Target, a DUF3301 domain-containing protein from Pseudomonas matsuisoli: MEHLIFAAIFVVLMGLQYWKWQRDTASGWPKAFSSTLEEHGLTCAEVLAERIDRSPDCMQRVFRANSGKYYLFVWTRMGNFWTYPDVVFREIPESRALAAKI

Starting binder, a nanobody: QVQLQESGGGTVQPGGSLKLSCSAAPEPYLIIIFMGWFRQAPGQEREFVAGINLDSGRTYYADSVKGRFTISRDNAMNAVYLQMNSVKAEDTAVYYCAARVLDDDNLLRPLQPYWGQGTQVTVSS

The two are predicted to dock like this:
């Protein structure tokens, strides 16, 4: 009984988190970034480098998280290419992150 | 450079099924992170059909194909597939494979788009 109740609550909470992430991703890269880090239990400690394209098709950010690990975040909205904004989030080696810093 | 090669196009009856394939051959320093399918019927704009984020595995579908088409991948082969079920006359178009790639040697380089040559799908009775 109790295990079934906890499992149902977990499924509902996961569903709510997914809908929030979808909404935040569609609203633009600032909310997409914060929501993506929240989903992974991370906060940004330092932004090392970033690129924001003039038309809002793509934003890329290399940063260090509170965990001490380094990541690449990409948010992309393609007007005529993709109709749906999406995120790439992957850990990268420190040497690659520092190379991006200049 | 990325070479995209489509296959599987042809003629199919309404209500039938067809599977399109797209294989990619990127240079070693290029990482394909998005792949998808677009289509263009005569006299119409090219429209998004289905896509997959190869980094996360998330899939996306145009409303017109939800429940009928399924995009899938084979990451070992850098390949994606479009399973087209319950096809309709309005699905008749040239289908293009598309990819977006990351330059692993320059992480802030803008993602680069690549397109296949297209494969014809004709739905006729």
């Amino acid at each position: 009984m109790e295990h079934l109740i906890f499992a149902a609550i977990f499924v509902v909470l996961m569903g709510l988190q997914y809908w929030k992430w979808q909404r935040d991703t569609a609203s633009g890269w600032p909310k997409a970034f914060s929501s993506t880090l929240e989903e992974h239990g991370l906060t940004c400690a330092e932004v090392l480098a970033e690129r924001i394209d003039r038309s809002p098709d793509c934003m890329q950010r290399v940063f260090r998280a509170n965990s001490g690990k380094y990541y690449l975040f990409v948010w992309t909205r393609m007007g005529n290419f993709w109709t749906y904004p999406d995120v790439v989030f992957r850990e990268i080696p420190e040497s690659r992150a520092l190379a991006a810093k200049i | 450079q990325v070479q995209l090669q489509e296959s599987g196009g042809g003629t199919v009856q309404p209500g039938g099924s067809l599977k399109l394939s797209c294989s990619a051959a990127p240079e070693p320093y290029l990482i394909i992170i998005f792949m998808g399918w677009f289509r263009q019927a005569p006299g119409q704009e090219r429209e998004f059909v289905a896509g997959i984020n190869l980094d996360s595995g998330r899939t996306y579908y145009a409303d017109s194909v939800k429940g009928r088409f399924t995009i899938s991948r084979d990451n070992a082969m850098n390949a994606v597939y479009l399973q087209m079920n319950s096809v309709k006359a309005e699905d008749t178009a040239v289908y293009y494979c598309a990819a977006r790639v990351l330059d692993d040697d320059n992480l802030l380089r803008p993602l680069q788009p690549y397109w296949g040559q297209g494969t014809q799908v004709t739905v006729s009775s």

The site is mostly strand surface, mixing greasy target residues (L72, V74, V88) with polar and charged ones (R51, D53, Q60, T76, D86, R90), bordered by loops and helices. The binder's CDR1 and CDR2 meet target D86 and V88, while CDR3 reaches Q60, L72 and R96. Numbering is sequential along each chain.

All structures and binding outcomes here are computed, and none comes from an experiment. Each round makes swaps in the baseline, the best binder up to that point.

What do G51L and N53R in CDR2 do?

Prediction: The variant scores far below the baseline and cannot be placed reliably. Binder G51 only grazed target W82, but N53 hydrogen-bonded to target D86 and the V87 backbone. Arginine may be too long for those bonds, or leucine may crowd the binder's fold.

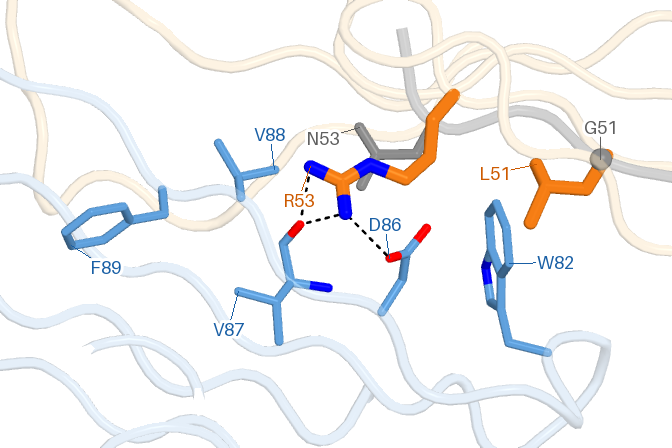
G51L and N53R near target W82, D86 and V87, with old side chains gray, new ones orange and target residues blue. Each close-up shows one of several predicted models, with close polar atoms joined by dashes; a bond that most other predictions lack is treated as absent in the text.

How do I33F and F34R in CDR1 fare?

Prediction: Computed binding goes down. Binder F33 keeps target V88 and adds V74 and T76. R34 hydrogen-bonds to target T76 and the Y84 backbone, but gives up the ring's contacts with W82, D86 and V88. A charge may suit this partly greasy patch poorly.

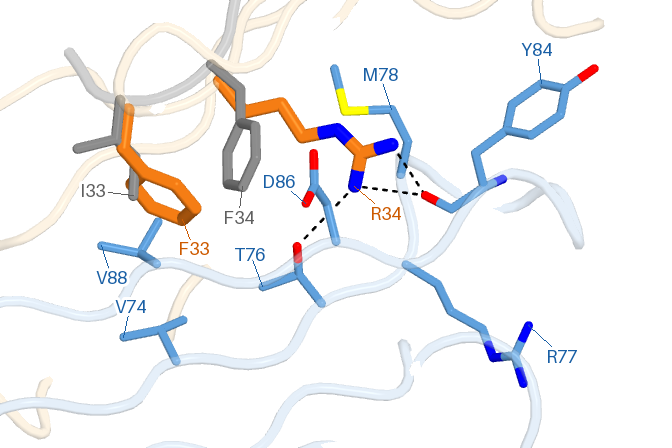
I33F and F34R with target V74, T76, Y84 and V88.

What if F34R is paired with D55E in CDR2?

Prediction: Predicted affinity falls sharply, and no dependable pose emerges. Binder D55 had touched target V88 and bonded to the F89 backbone. F34R recurs from the previous round and is the likelier culprit, though it is never tested alone.

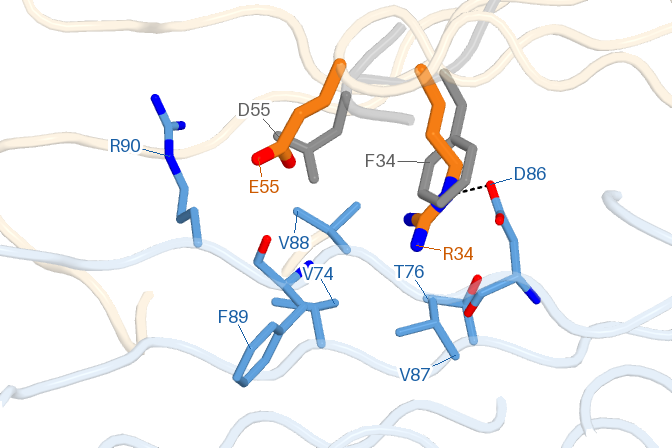
F34R and D55E near target T76, D86, V88 and R90.

What happens with P110T in CDR3?

Prediction: Computed binding holds about level. The proline rested against target R51, whereas threonine only brushes R51, D53, P56 and Q60. Framework contacts with target F81 and W82 also fade, apparently at little cost.

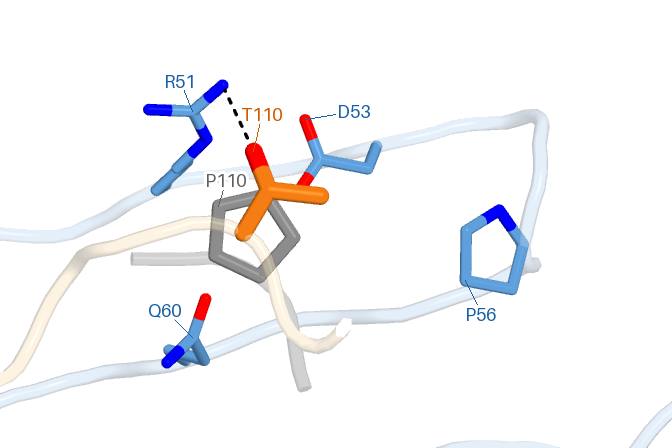
P110T beside target R51, D53, P56 and Q60.

What comes of L111W and P113W in CDR3?

Prediction: The pair scores below the baseline. Both original residues made only glancing contact. Now binder W111 lies against target C58 and V74, and W113 against M78, but binder F38 loses target F81 and W82, and D55 loses V88. The bulky rings may shift the binder's seating.

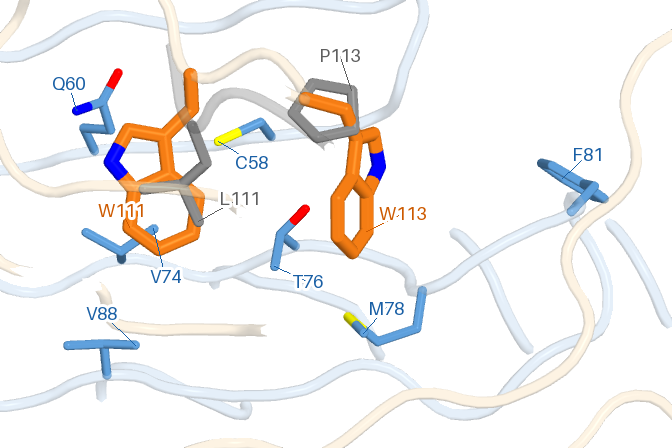
L111W and P113W with target C58, V74, M78 and F81.

How does P110D compare?

Prediction: Predicted affinity is essentially unchanged. Aspartate gives up proline's contact with target R51 and sits near the like charge of target D53. New contacts, including a backbone hydrogen bond from binder L108 to target R51, may compensate.

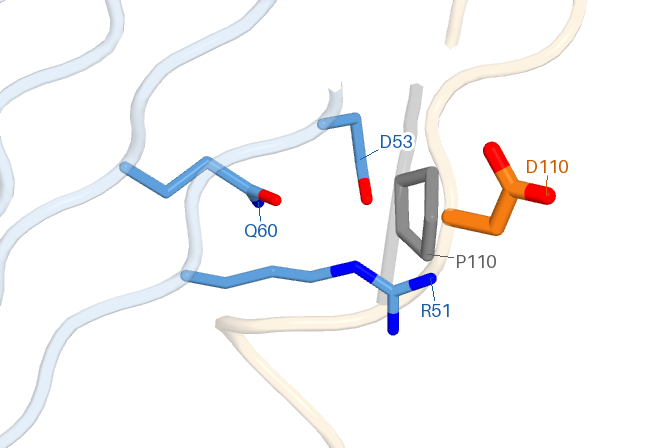
P110D near target R51, D53 and Q60.

What is the effect of N53H with D55F?

Prediction: Computed binding goes down. Binder H53 still touches target D86 but lacks asparagine's hydrogen bonds to D86 and V87. F55 leans on target V88 and R90 without aspartate's bond to the F89 backbone. Trading polar anchors for rings probably accounts for the drop.

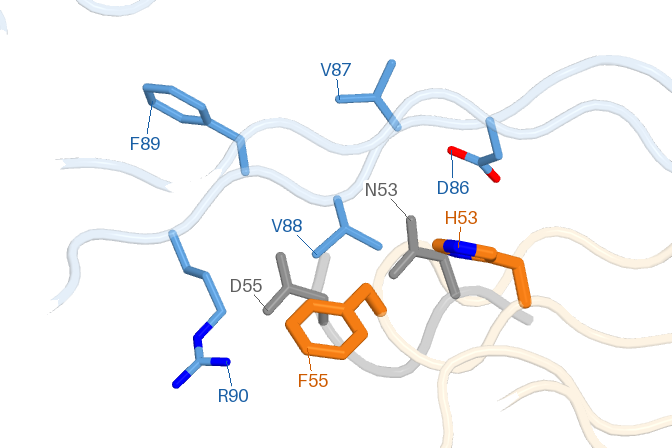
N53H and D55F with target D86, V87, V88 and R90.

Where do N53L and P110W lead?

Prediction: Predicted affinity falls steeply, leaving no trustworthy pose. Leucine's side chain cannot make the hydrogen bonds of binder N53, and tryptophan is far larger than the proline beside target R51. Either could be responsible.

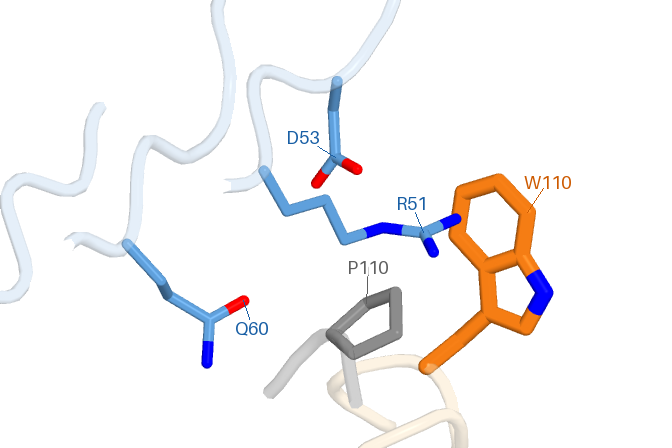
P110W, laid onto the earlier design's pose, near target R51, D53 and Q60.

What does L111G do on its own?

Prediction: The variant scores far below the baseline, with its placement uncertain. Binder L111 only skimmed target V74, so its contacts do not explain the loss. Perhaps leucine supports the shape of CDR3, which flexible glycine loosens.

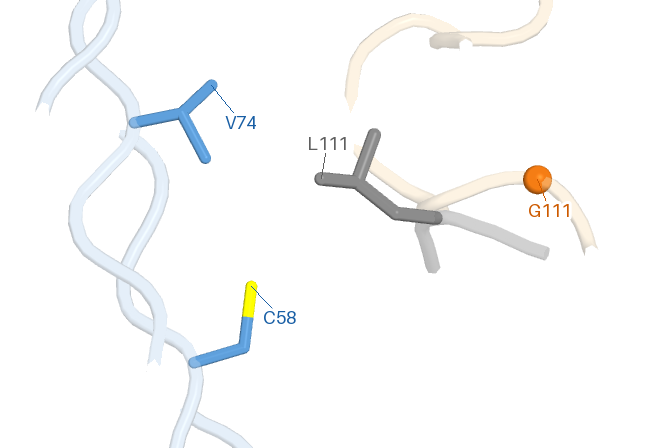
L111G near target C58 and V74.

And D55E on its own?

Prediction: Predicted affinity rises, and this becomes the baseline. Binder E55 keeps target V88 and exchanges the F89 backbone bond for a salt bridge with target R90. The extra methylene likely brings the acid within reach. This also points to F34R as the trouble in their earlier pairing.

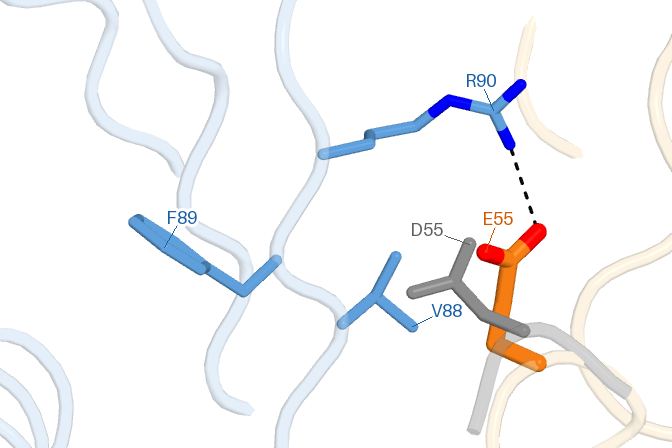
D55E with target V88, F89 and R90.

How do R109A and P113D in CDR3 perform?

Prediction: Computed binding goes up, and both swaps carry forward. Binder position 109 bonds to target Q60 through its backbone, which alanine preserves, while position 113 has no lasting target contact before or after. The contacts leave the gain unexplained, though a more negative loop may suit the site's arginines.

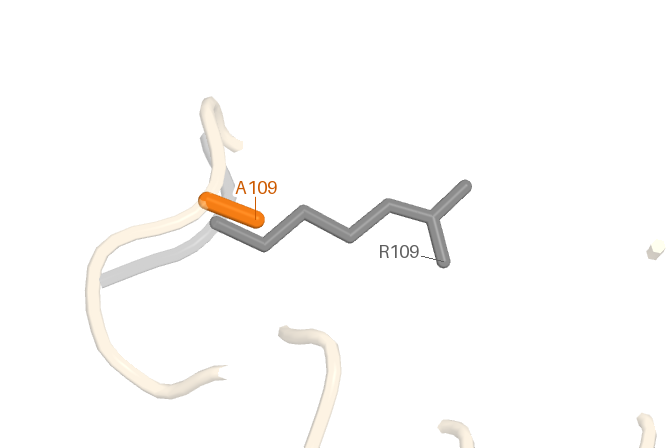
R109A, with no target residue close enough to be drawn.

What follows from E55W and L108Y?

Prediction: This variant scores below the baseline. Binder W55 touches target V88 and R90 but cannot form the salt bridge. In CDR3, L108 nestled against target A49, E50, R51 and Q60, a patch that tyrosine only grazes. Both losses may contribute.

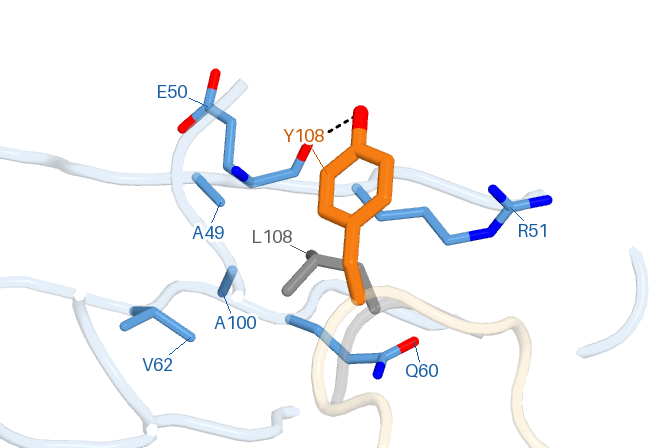
L108Y beside target A49, E50, R51 and Q60.

What about D104E in CDR3?

Prediction: Predicted affinity stays about the same, and the baseline keeps D104. The salt bridge with target R96 gives way to a backbone hydrogen bond and side-chain contact with that arginine, apparently an even trade.

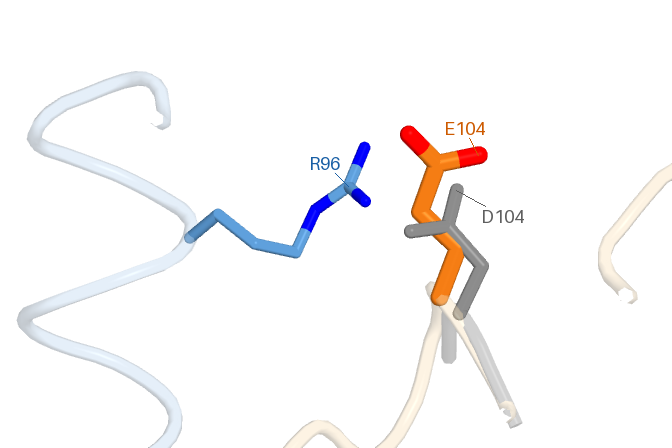
D104E beside target R96.

How does F34L with L111D turn out?

Prediction: Computed binding goes down sharply. Binder L34 keeps target T76 and M78 but loses D86. L111 now lies against target C58, Q60 and T76, and aspartate hydrogen-bonds to the last two. Yet binder L107 and A109 lose their backbone bonds to target Q60, suggesting that the acid disturbs CDR3's fit.

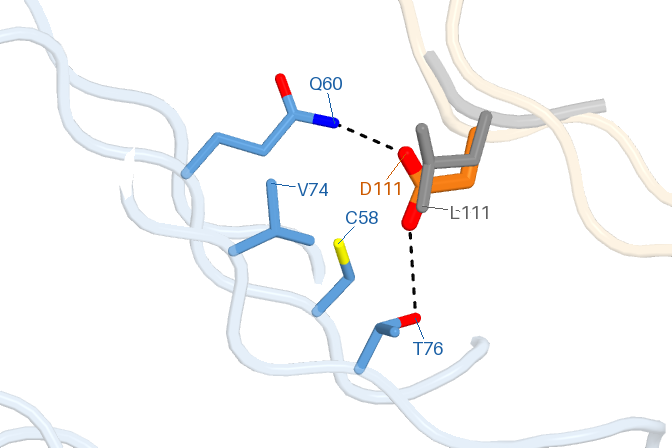
L111D with target C58, Q60, V74 and T76.

What if F34L is paired with I31S in CDR1?

Prediction: The pair scores above the baseline and replaces it. Binder position 31 brushes target R90 before and after, and L34 retains only M78 of the ring's contacts with target T76, M78 and D86. Binder D104 switches its salt bridge from target R96 to R90. Neither swap can be credited alone, but L111D now looks the likelier cause of the previous drop.

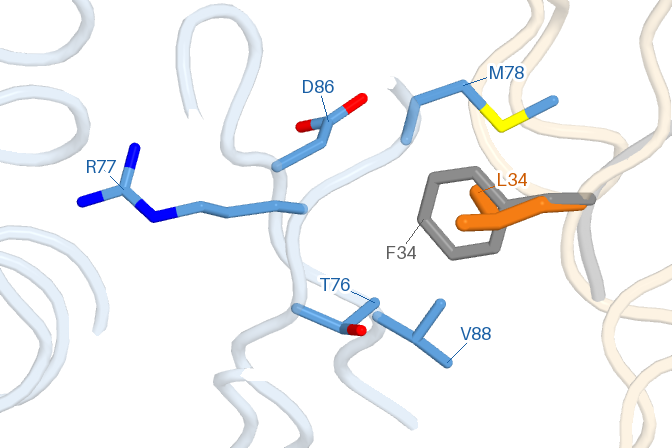
F34L near target T76, M78 and D86.

What do S31Y and N53H do together?

Prediction: Predicted affinity falls. Binder Y31, like serine, hardly reaches target R90. H53 keeps the bond to the target V87 backbone but loses the one to D86, and binder E55 loses target V88 and its bridge to R90. Histidine may unsettle CDR2, though tyrosine's share is unknown.

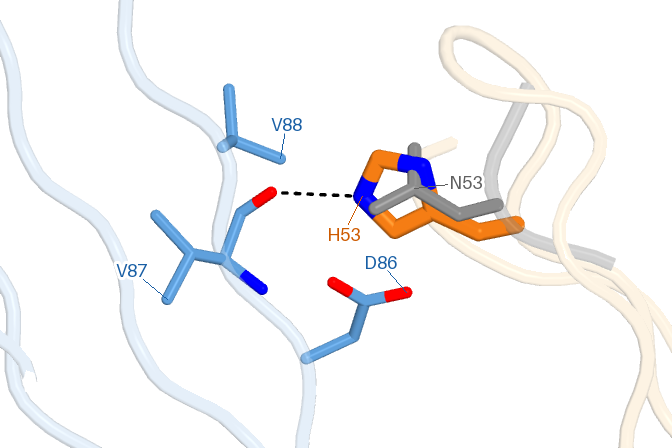
N53H with target D86, V87 and V88.

The best design overall carries I31S, F34L, D55E, R109A and P113D. Its predicted binding is far better than the start's, and its modelled interface is moderately confident.

Its sequence: QVQLQESGGGTVQPGGSLKLSCSAAPEPYLSIILMGWFRQAPGQEREFVAGINLESGRTYYADSVKGRFTISRDNAMNAVYLQMNSVKAEDTAVYYCAARVLDDDNLLAPLQDYWGQGTQVTVSS

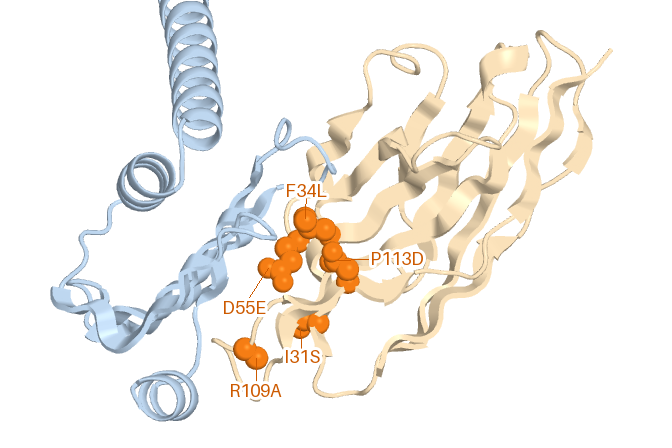
The final complex, target pale blue and binder pale orange, with side chains that differ from the start as orange spheres.

For this target, the predictions favor a polar grip from CDR2. Binder N53 and Y60 hydrogen-bond to target D86, R58 forms a salt bridge with it, and glutamate at 55 pairs with R90. D55E is the only gain traced to a single swap. CDR1 appears to suit moderate hydrophobic side chains, with I33 against target V88 and L34 against M78.

In CDR3, the predictions favor keeping leucines at 107, 108 and 111, around the backbone bonds from 107 and 109 to target Q60. Binder L102 covers target L72, and acids at 104 and 105 meet R90 and R96. Position 104 tolerates glutamate, 109 needs no long side chain, and 110 accepts threonine or aspartate.

The clearest thing to avoid is glycine at 111. Replacing N53, or placing arginine at 34, aromatics at 55 or 108, or aspartate or tryptophan at 111, also accompanies weaker predicted binding, though always alongside another swap.